# Designing an antibody against a cupin barrel

The target is a Cupin 2 conserved barrel domain-containing protein from Hymenobacteraceae, possibly a single domain of it. The site spans several strands and their neighboring loops, and the binder is an antibody Fv with a heavy and a light chain.

Target sequence: MKMNIPEQLEFKDDKPATLQLKNTDKQHTIVIGLKKGQILKKHFSATPALLIVLKGLIAFEMEGTTTQVAALNTFDIPPTIPHEVTGVEESIFLLIKDKA

Starting design: VH: DVQLQESGPSLVKPSQTLSLTCSVTGDSVTSMIWSWIRKFPGNRLEYMGYVSYSGSTYYNPSLKSRISITRDTSKNQYYLDLNSVTTEDTATYYCANNQGDYWGQGTLVTVSA VL: DIVLTQSPATLSVTPGNSVSLSCRASQSVLALLHWYQQKSHESPRLLIKFASIRMSGIPSRFSGSGSGTDFTLSINSVETEDFGMYFCQQAVQPNRTFGGGTKLEIK

The predicted pose of the binder on its target:
Amino acid sequence: MKMNIPEQLEFKDDKPATLQLKNTDKQHTIVIGLKKGQILKKHFSATPALLIVLKGLIAFEMEGTTTQVAALNTFDIPPTIPHEVTGVEESIFLLIKDKA
Amino acid sequence: DVQLQESGPSLVKPSQTLSLTCSVTGDSVTSMIWSWIRKFPGNRLEYMGYVSYSGSTYYNPSLKSRISITRDTSKNQYYLDLNSVTTEDTATYYCANNQGDYWGQGTLVTVSA
Amino acid sequence: DIVLTQSPATLSVTPGNSVSLSCRASQSVLALLHWYQQKSHESPRLLIKFASIRMSGIPSRFSGSGSGTDFTLSINSVETEDFGMYFCQQAVQPNRTFGGGTKLEIK
């Protein structure tokens, strides 16, 4: 079934927008929307994840390093390390998480 | 409601080790990346380094042979040790989280014979 | 190290007028630049992160712009509480260097 992410993703003032795309035994794929300045607060996962920016510009912070990730760029998130994402612009990105 | 407080000596003699403590309240010392910054006479700020979530450290290359940043999770504190100080190390020392949201009040340390 | 050059070193302004403070980087820092205010006898206060994101509690008269190597902090209609030092800081490298500062003072 076709999904239009911008139509289904409801940006919010008080927290990041989220949309679950796929949740199987082996992986979990989530869309995250951030208004400018919104933060997906520090967290980590037991398993590796892939971040893919669909629109906008984010700052990815991990272990004292900040990496700017623009649309159509990706970032490999190692397991167990706390990280945080800030929307430098209004942004939409995917998180593709492996399952244990 | 995170609060930081520097403590330690205000006067240190040349060639000695400058040792400072930052006491963290309102959150765990393992919850953020914690840094030390100093401000020289004349308003120049220098980033000194940090200790991360994992206990890994990063040090300003200009200080690397002399600096150590450590933490004690049981006391909820982190520390600065700066070896072999000279009068050029006289500054106000700040503890802060690495993102800059929280700062201590600063402590002036004078290095003098 | 990335060198941040702030200009002017001192900026004298009559309250109510608007000003712009400049920060130039020796190499691109992308949008990973922050602005701090430090008043006499106070700790630094984060005003703007990532070039243009105003921190909570910072008055709307403060704004930031720029990317790459050229950055601006703007203060519309300066108030007496705004006088003090302003520093930029790059966050693209773990060694987060600061600019030399701009002193904002009453004319």

Numbering runs sequentially along each chain, without an antibody numbering scheme. Binder residues are marked heavy or light. On the target, the site includes A59, E61, T65, T66, Q68, E84 and T86 in strands, and K36, K42, E63, G64 and V88 in loops. All structures and binding changes here are computer predictions, not laboratory observations.

Each design is made from the best design so far and compared with it.

## CDR-H2 and CDR-L3

What does heavy Y53V/S54Y do to the starting design?

Prediction: Computed binding goes down sharply, and the pair is dropped. Heavy Y53 originally rests against target K42, E63 and P82, while heavy S54 grazes E63. The edited antibody cannot be placed reliably, so its contacts offer no explanation and neither edit can be singled out.

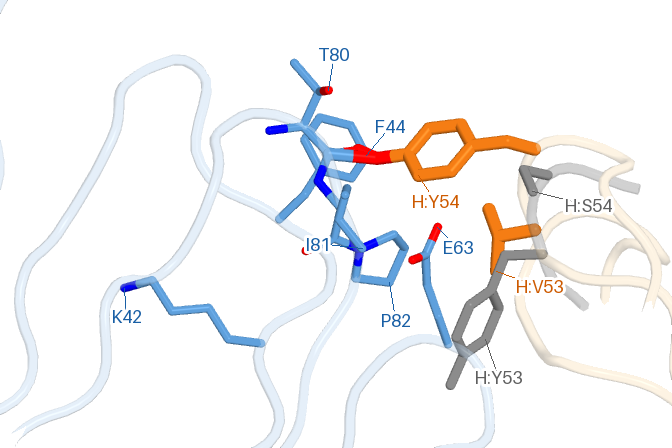
Heavy Y53V/S54Y near target K42, E63 and P82, with old side chains in gray, new ones in orange and target residues in blue. In every panel, a dashed line is a polar contact in that particular model; a bond that most other predictions lack is treated as absent in the text.

How does heavy Y53E fare?

Prediction: It outperforms the start in silico and becomes the best design so far. Like the tyrosine, the glutamate lies against target K42 and P82, but it also forms a salt bridge with K42. That charge pairing probably outweighs the cost of sitting near the negative target E63.

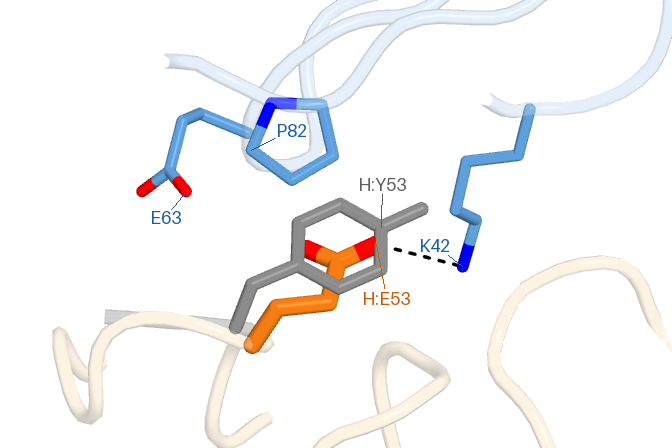
Heavy Y53E with target K42, E63 and P82.

What follows from light P94N, in CDR-L3?

Prediction: The edit is expected to help and is kept. Proline only brushes target G64, whereas asparagine nestles against T65 and hydrogen bonds to it. An amide suits a threonine neighbor, offering bonding groups that proline lacks. Heavy Y50 and S52 also settle against target E63, which may contribute.

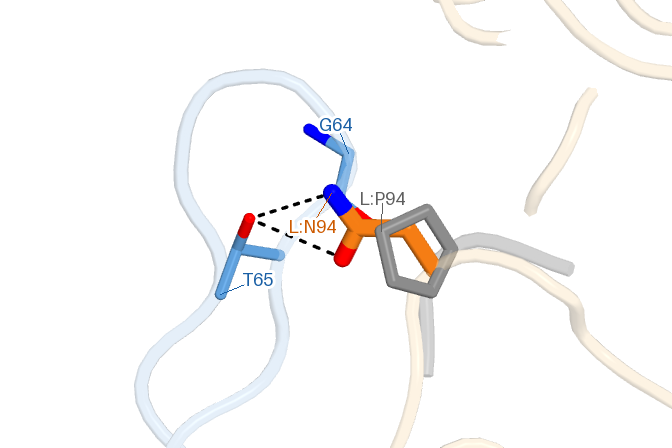
Light P94N with target G64 and T65.

## CDR-H1

Does heavy M32N make a difference?

Prediction: Computed binding stays about level, and the edit is not retained. Methionine and asparagine both make only glancing contact with target K42, so a more polar side chain seems to have little to engage.

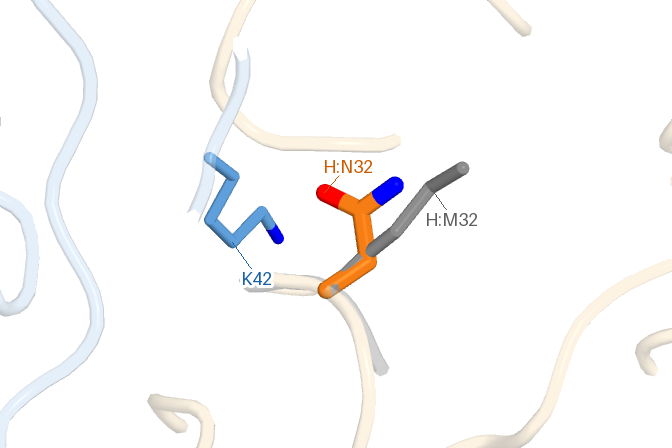
Heavy M32N beside target K42.

What about heavy M32Q/I33V?

Prediction: Computed binding goes up, and both edits carry forward. Heavy Q32 remains at the fringe of target K42, while the smaller heavy V33 leans on G64 instead of E63. Heavy S54 gains a backbone hydrogen bond to E63, although light R96 loses a salt bridge with target E61 and a hydrogen bond to T66. The loop carrying E63 may fit more snugly, but neither edit is tested alone, so the credit belongs to the pair.

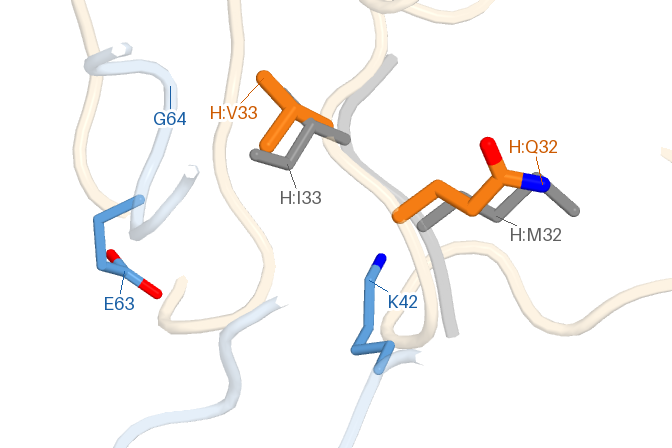
Heavy M32Q/I33V with target K42, E63 and G64.

## CDR-H3 and the light chain over the strands

What happens when heavy Q99E is combined with light I53F?

Prediction: The combination is expected to hurt badly and is discarded. Heavy Q99 hydrogen bonds to target E61 and E84; glutamate loses those bonds and puts a negative charge beside E61. Light I53 lies against target K36, G37 and V88, of which phenylalanine keeps only G37. Heavy S31 also loses its backbone bond to target K42. Repulsion and poorer packing are both plausible causes, and this design cannot separate them.

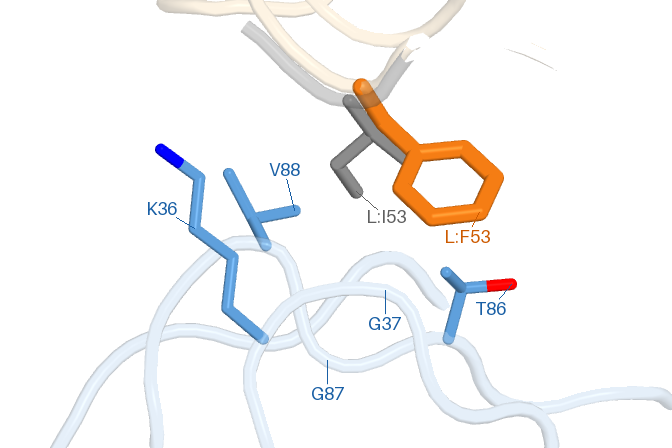
Light I53F with target K36, G37 and V88.

And heavy Q99K, on its own?

Prediction: It performs about equally in silico, so glutamine stays. Lysine makes a salt bridge with target E84 but gives up the hydrogen bonding and packing with E61. The charge pair appears to be an even trade for an amide that reaches both acids.

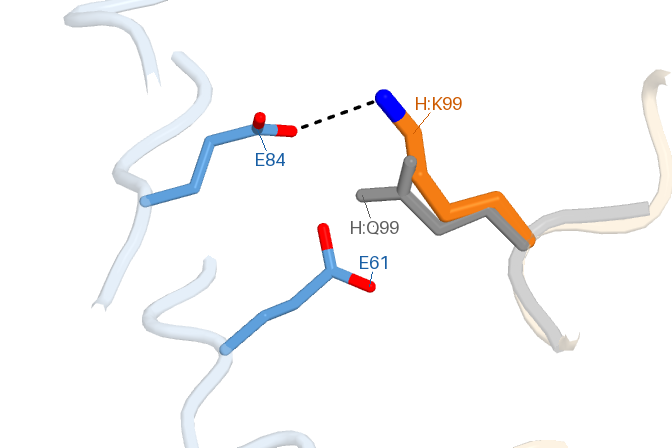
Heavy Q99K with target E61 and E84.

What is the effect of light A31K?

Prediction: Little change in binding is expected, and alanine remains. The backbone hydrogen bond to target Q68 persists, while lysine adds packing against L57 and V88 and a salt bridge with E89. These extra contacts do not explain the flat result, though immobilizing a flexible, well-hydrated side chain may offset them.

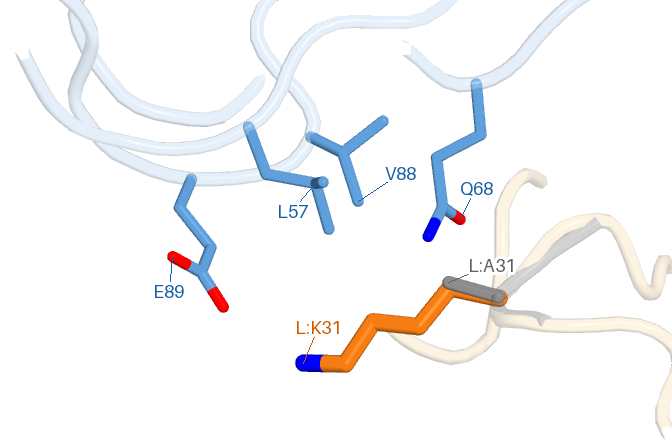
Light A31K with target L57, Q68, V88 and E89.

How does light F50M compare?

Prediction: It underperforms in silico and is set aside. Light F50 covers target A59, T66, T86 and V88, and methionine loses touch with T66. New hydrogen bonds from the light V29 backbone to target Q68 and from light R96 to T66 do not rescue it. A broad, rigid ring probably covers this patch of short side chains better than a flexible chain does.

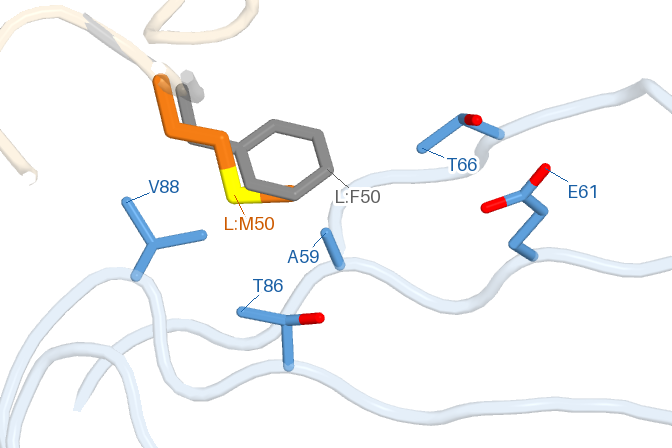
Light F50M with target A59, T66, T86 and V88.

What does light F50V do at the same position?

Prediction: Computed binding goes down steeply, so phenylalanine stays. Valine reaches only target T86. Light S52 and I53 lose their hold on target K36, and heavy Q99 loses its hydrogen bond to E61, although light R96 regains a salt bridge there. Taken with methionine, this suggests that the less of the patch is covered, the greater the penalty.

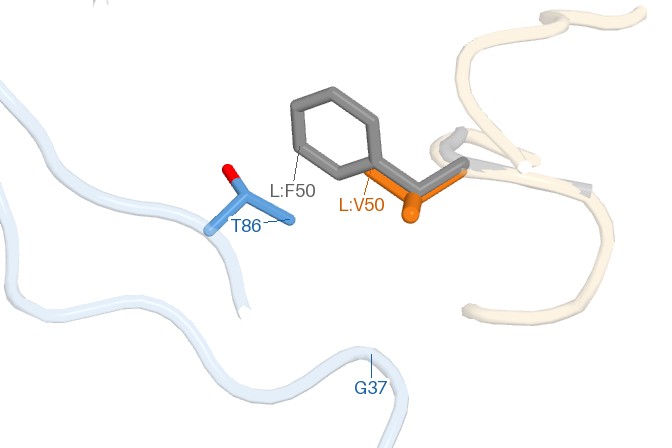
Light F50V with target G37 and T86, the old binder laid onto the new pose.

## Around K36, K42, E63 and Q68

What comes of heavy S56T?

Prediction: The edit is expected to be roughly neutral and is not adopted. Serine and threonine both just skim target E63, and the added methyl group finds no new partner.

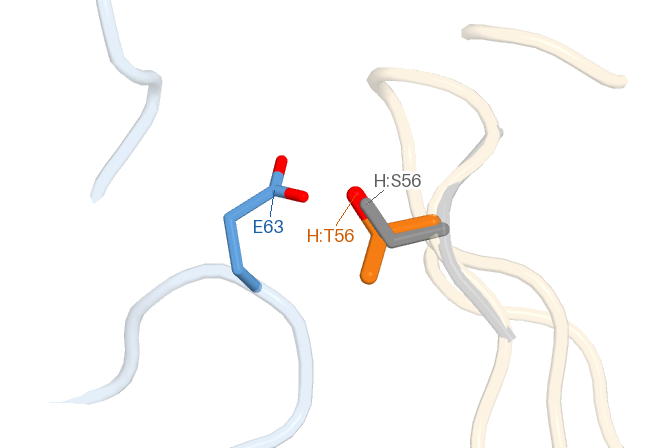
Heavy S56T beside target E63.

How does the same exchange play out as light S52T?

Prediction: Computed binding hardly moves, and serine is kept. Either residue hydrogen bonds to target K36, as might be expected of their shared hydroxyl group. Light R96 recovers its bond to target T66 without evident benefit.

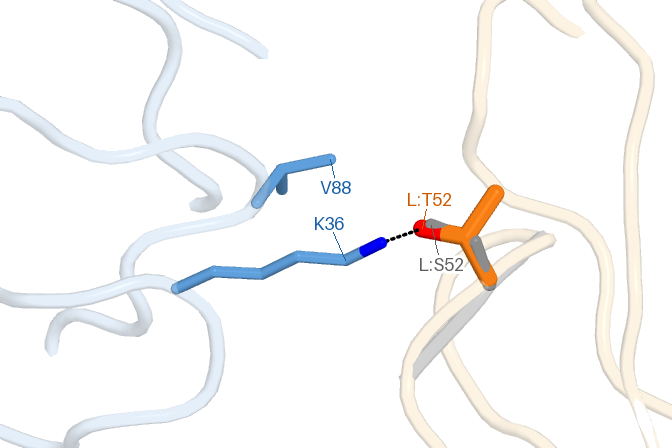
Light S52T with target K36 and V88.

What does heavy S31P bring?

Prediction: It ties with the best design so far in silico and is left out. The hydrogen bond to target K42 uses the backbone and survives with proline, which likely explains the tolerance. Heavy T30 gains contact with K42 and light R96 bonds to target T66, to little effect.

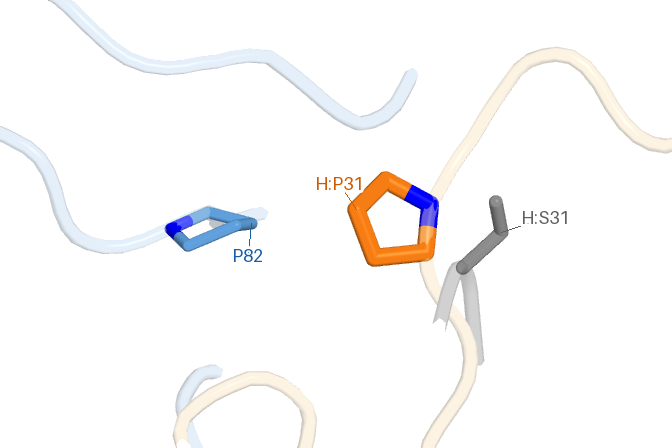
Heavy S31P near target P82.

What happens with heavy E53Y in the current background?

Prediction: Returning to tyrosine is expected to hurt, so glutamate remains. The ring again rests on target K42, E63 and P82, but the salt bridge is gone. Glutamate comes out ahead in both backgrounds, supporting the inference that pairing with K42 matters more than aromatic packing.

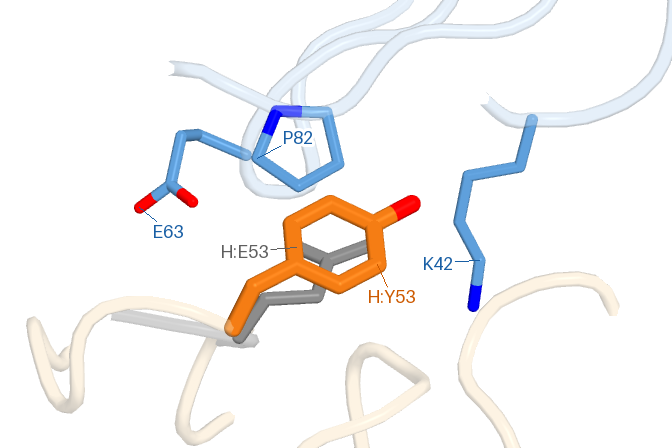
Heavy E53Y with target K42, E63 and P82.

How does heavy V33L/E53R perform?

Prediction: It underperforms by a wide margin in silico and is rejected. The edits replace the valine against target G64 and the glutamate paired with K42, and no trustworthy binding arrangement emerges. Arginine might repel K42 and leucine might crowd the loop, but both ideas are conjecture.

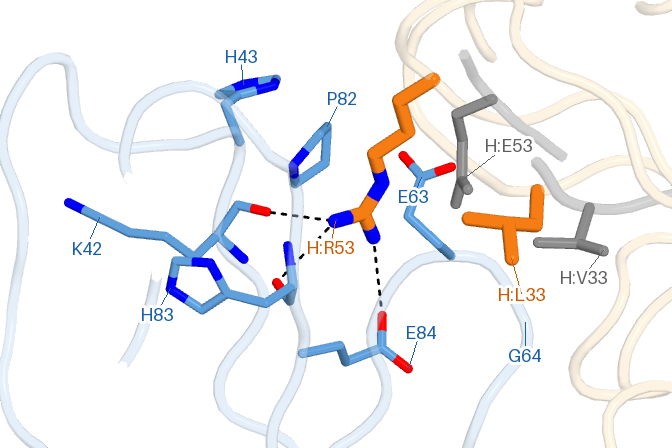
Heavy V33L/E53R near target K42, E63, G64 and P82.

What results from light L32A?

Prediction: Computed binding is essentially unchanged, and leucine stays. Alanine gives up the packing against target T66 and Q68, while the backbones of light A32 and V29 gain hydrogen bonds to Q68. Those bonds may make up for the missing bulk.

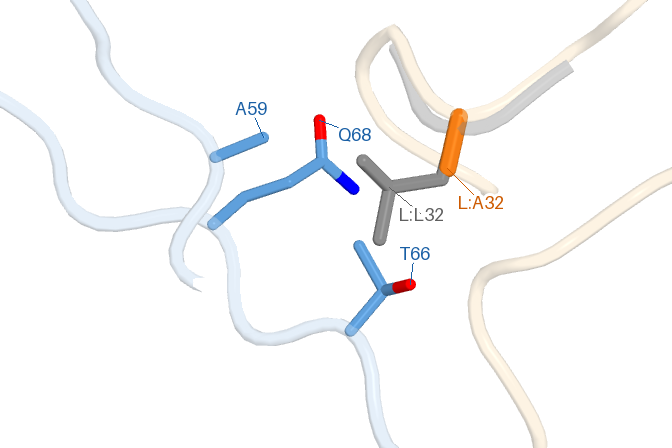
Light L32A with target A59, T66 and Q68.

What if heavy E53Y is paired with light N94K?

Prediction: Computed binding goes down, and neither edit is kept. Heavy Y53 trades the salt bridge with target K42 for ring packing. Light K94 loses the hydrogen bond to target T65 and makes only faint contact with G64 and T65. Since heavy E53Y is unfavorable alone, the lysine's share is uncertain.

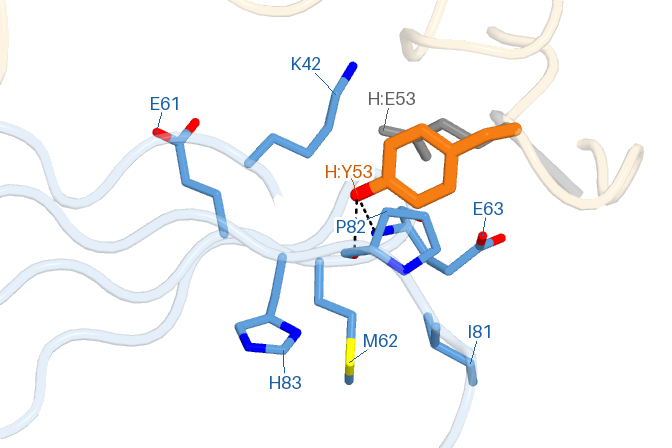
Heavy E53Y with target K42, E63 and P82.

What does heavy S54G change?

Prediction: It is expected neither to help nor to hurt appreciably, and serine remains. Glycine loses the side-chain hydrogen bond to target E63 but keeps the backbone one, while light R96 bonds to target T66 again. The hydroxyl appears dispensable in this setting.

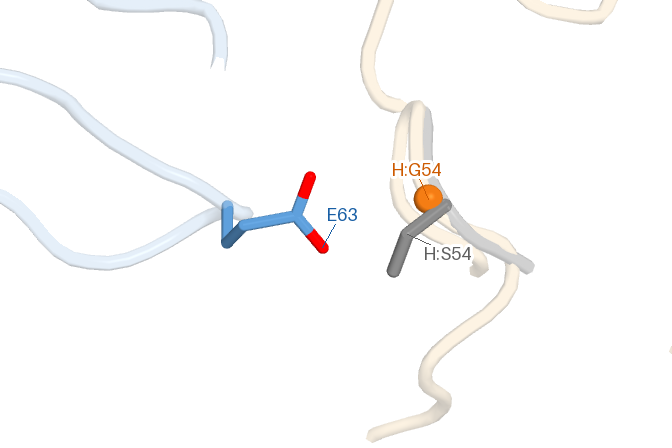
Heavy S54G beside target E63.

## The whole interface

The best design overall carries heavy M32Q/I33V/Y53E and light P94N. It far outperforms the start in silico, and its interface is predicted with confidence.

Final design: VH: DVQLQESGPSLVKPSQTLSLTCSVTGDSVTSQVWSWIRKFPGNRLEYMGYVSESGSTYYNPSLKSRISITRDTSKNQYYLDLNSVTTEDTATYYCANNQGDYWGQGTLVTVSA VL: DIVLTQSPATLSVTPGNSVSLSCRASQSVLALLHWYQQKSHESPRLLIKFASIRMSGIPSRFSGSGSGTDFTLSINSVETEDFGMYFCQQAVQNNRTFGGGTKLEIK

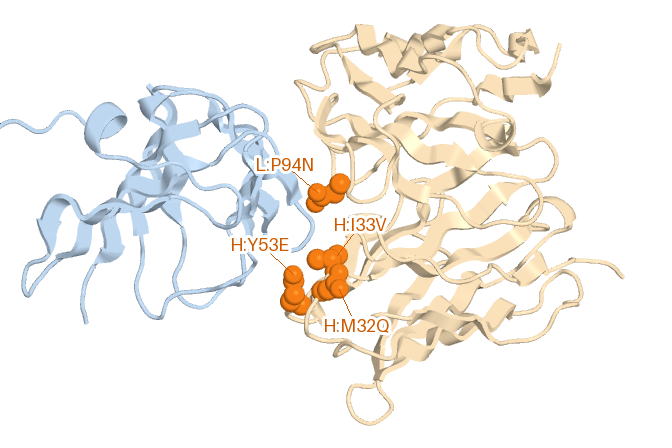
The whole final complex, with the target in pale blue, the binder in pale orange and side chains that differ from the start as orange spheres.

The predictions favor a broad aromatic ring at light 50, over target A59, T66, T86 and V88, and an acid at heavy 53, paired with target K42. They also favor an amide at light 94 for target T65. At heavy 99, either glutamine or lysine suits the acidic patch of target E61 and E84.

Heavy Y50, S52 and S54 hold target E63, with heavy V33 against G64, although valine's benefit is seen only together with heavy Q32. Light S52 and I53 hold target K36, and either small hydroxyl residue serves at light 52. Heavy 31 and light 31 bond through their backbones and tolerate the substitutions tried, as do light 32 and the peripheral heavy 56.

The predictions argue most directly against shrinking light F50 or returning heavy E53 to tyrosine. Like charges facing target K42 or E61, and bulkier residues at heavy 33, heavy 54 or light 53, also merit caution, though that evidence comes only from combined edits.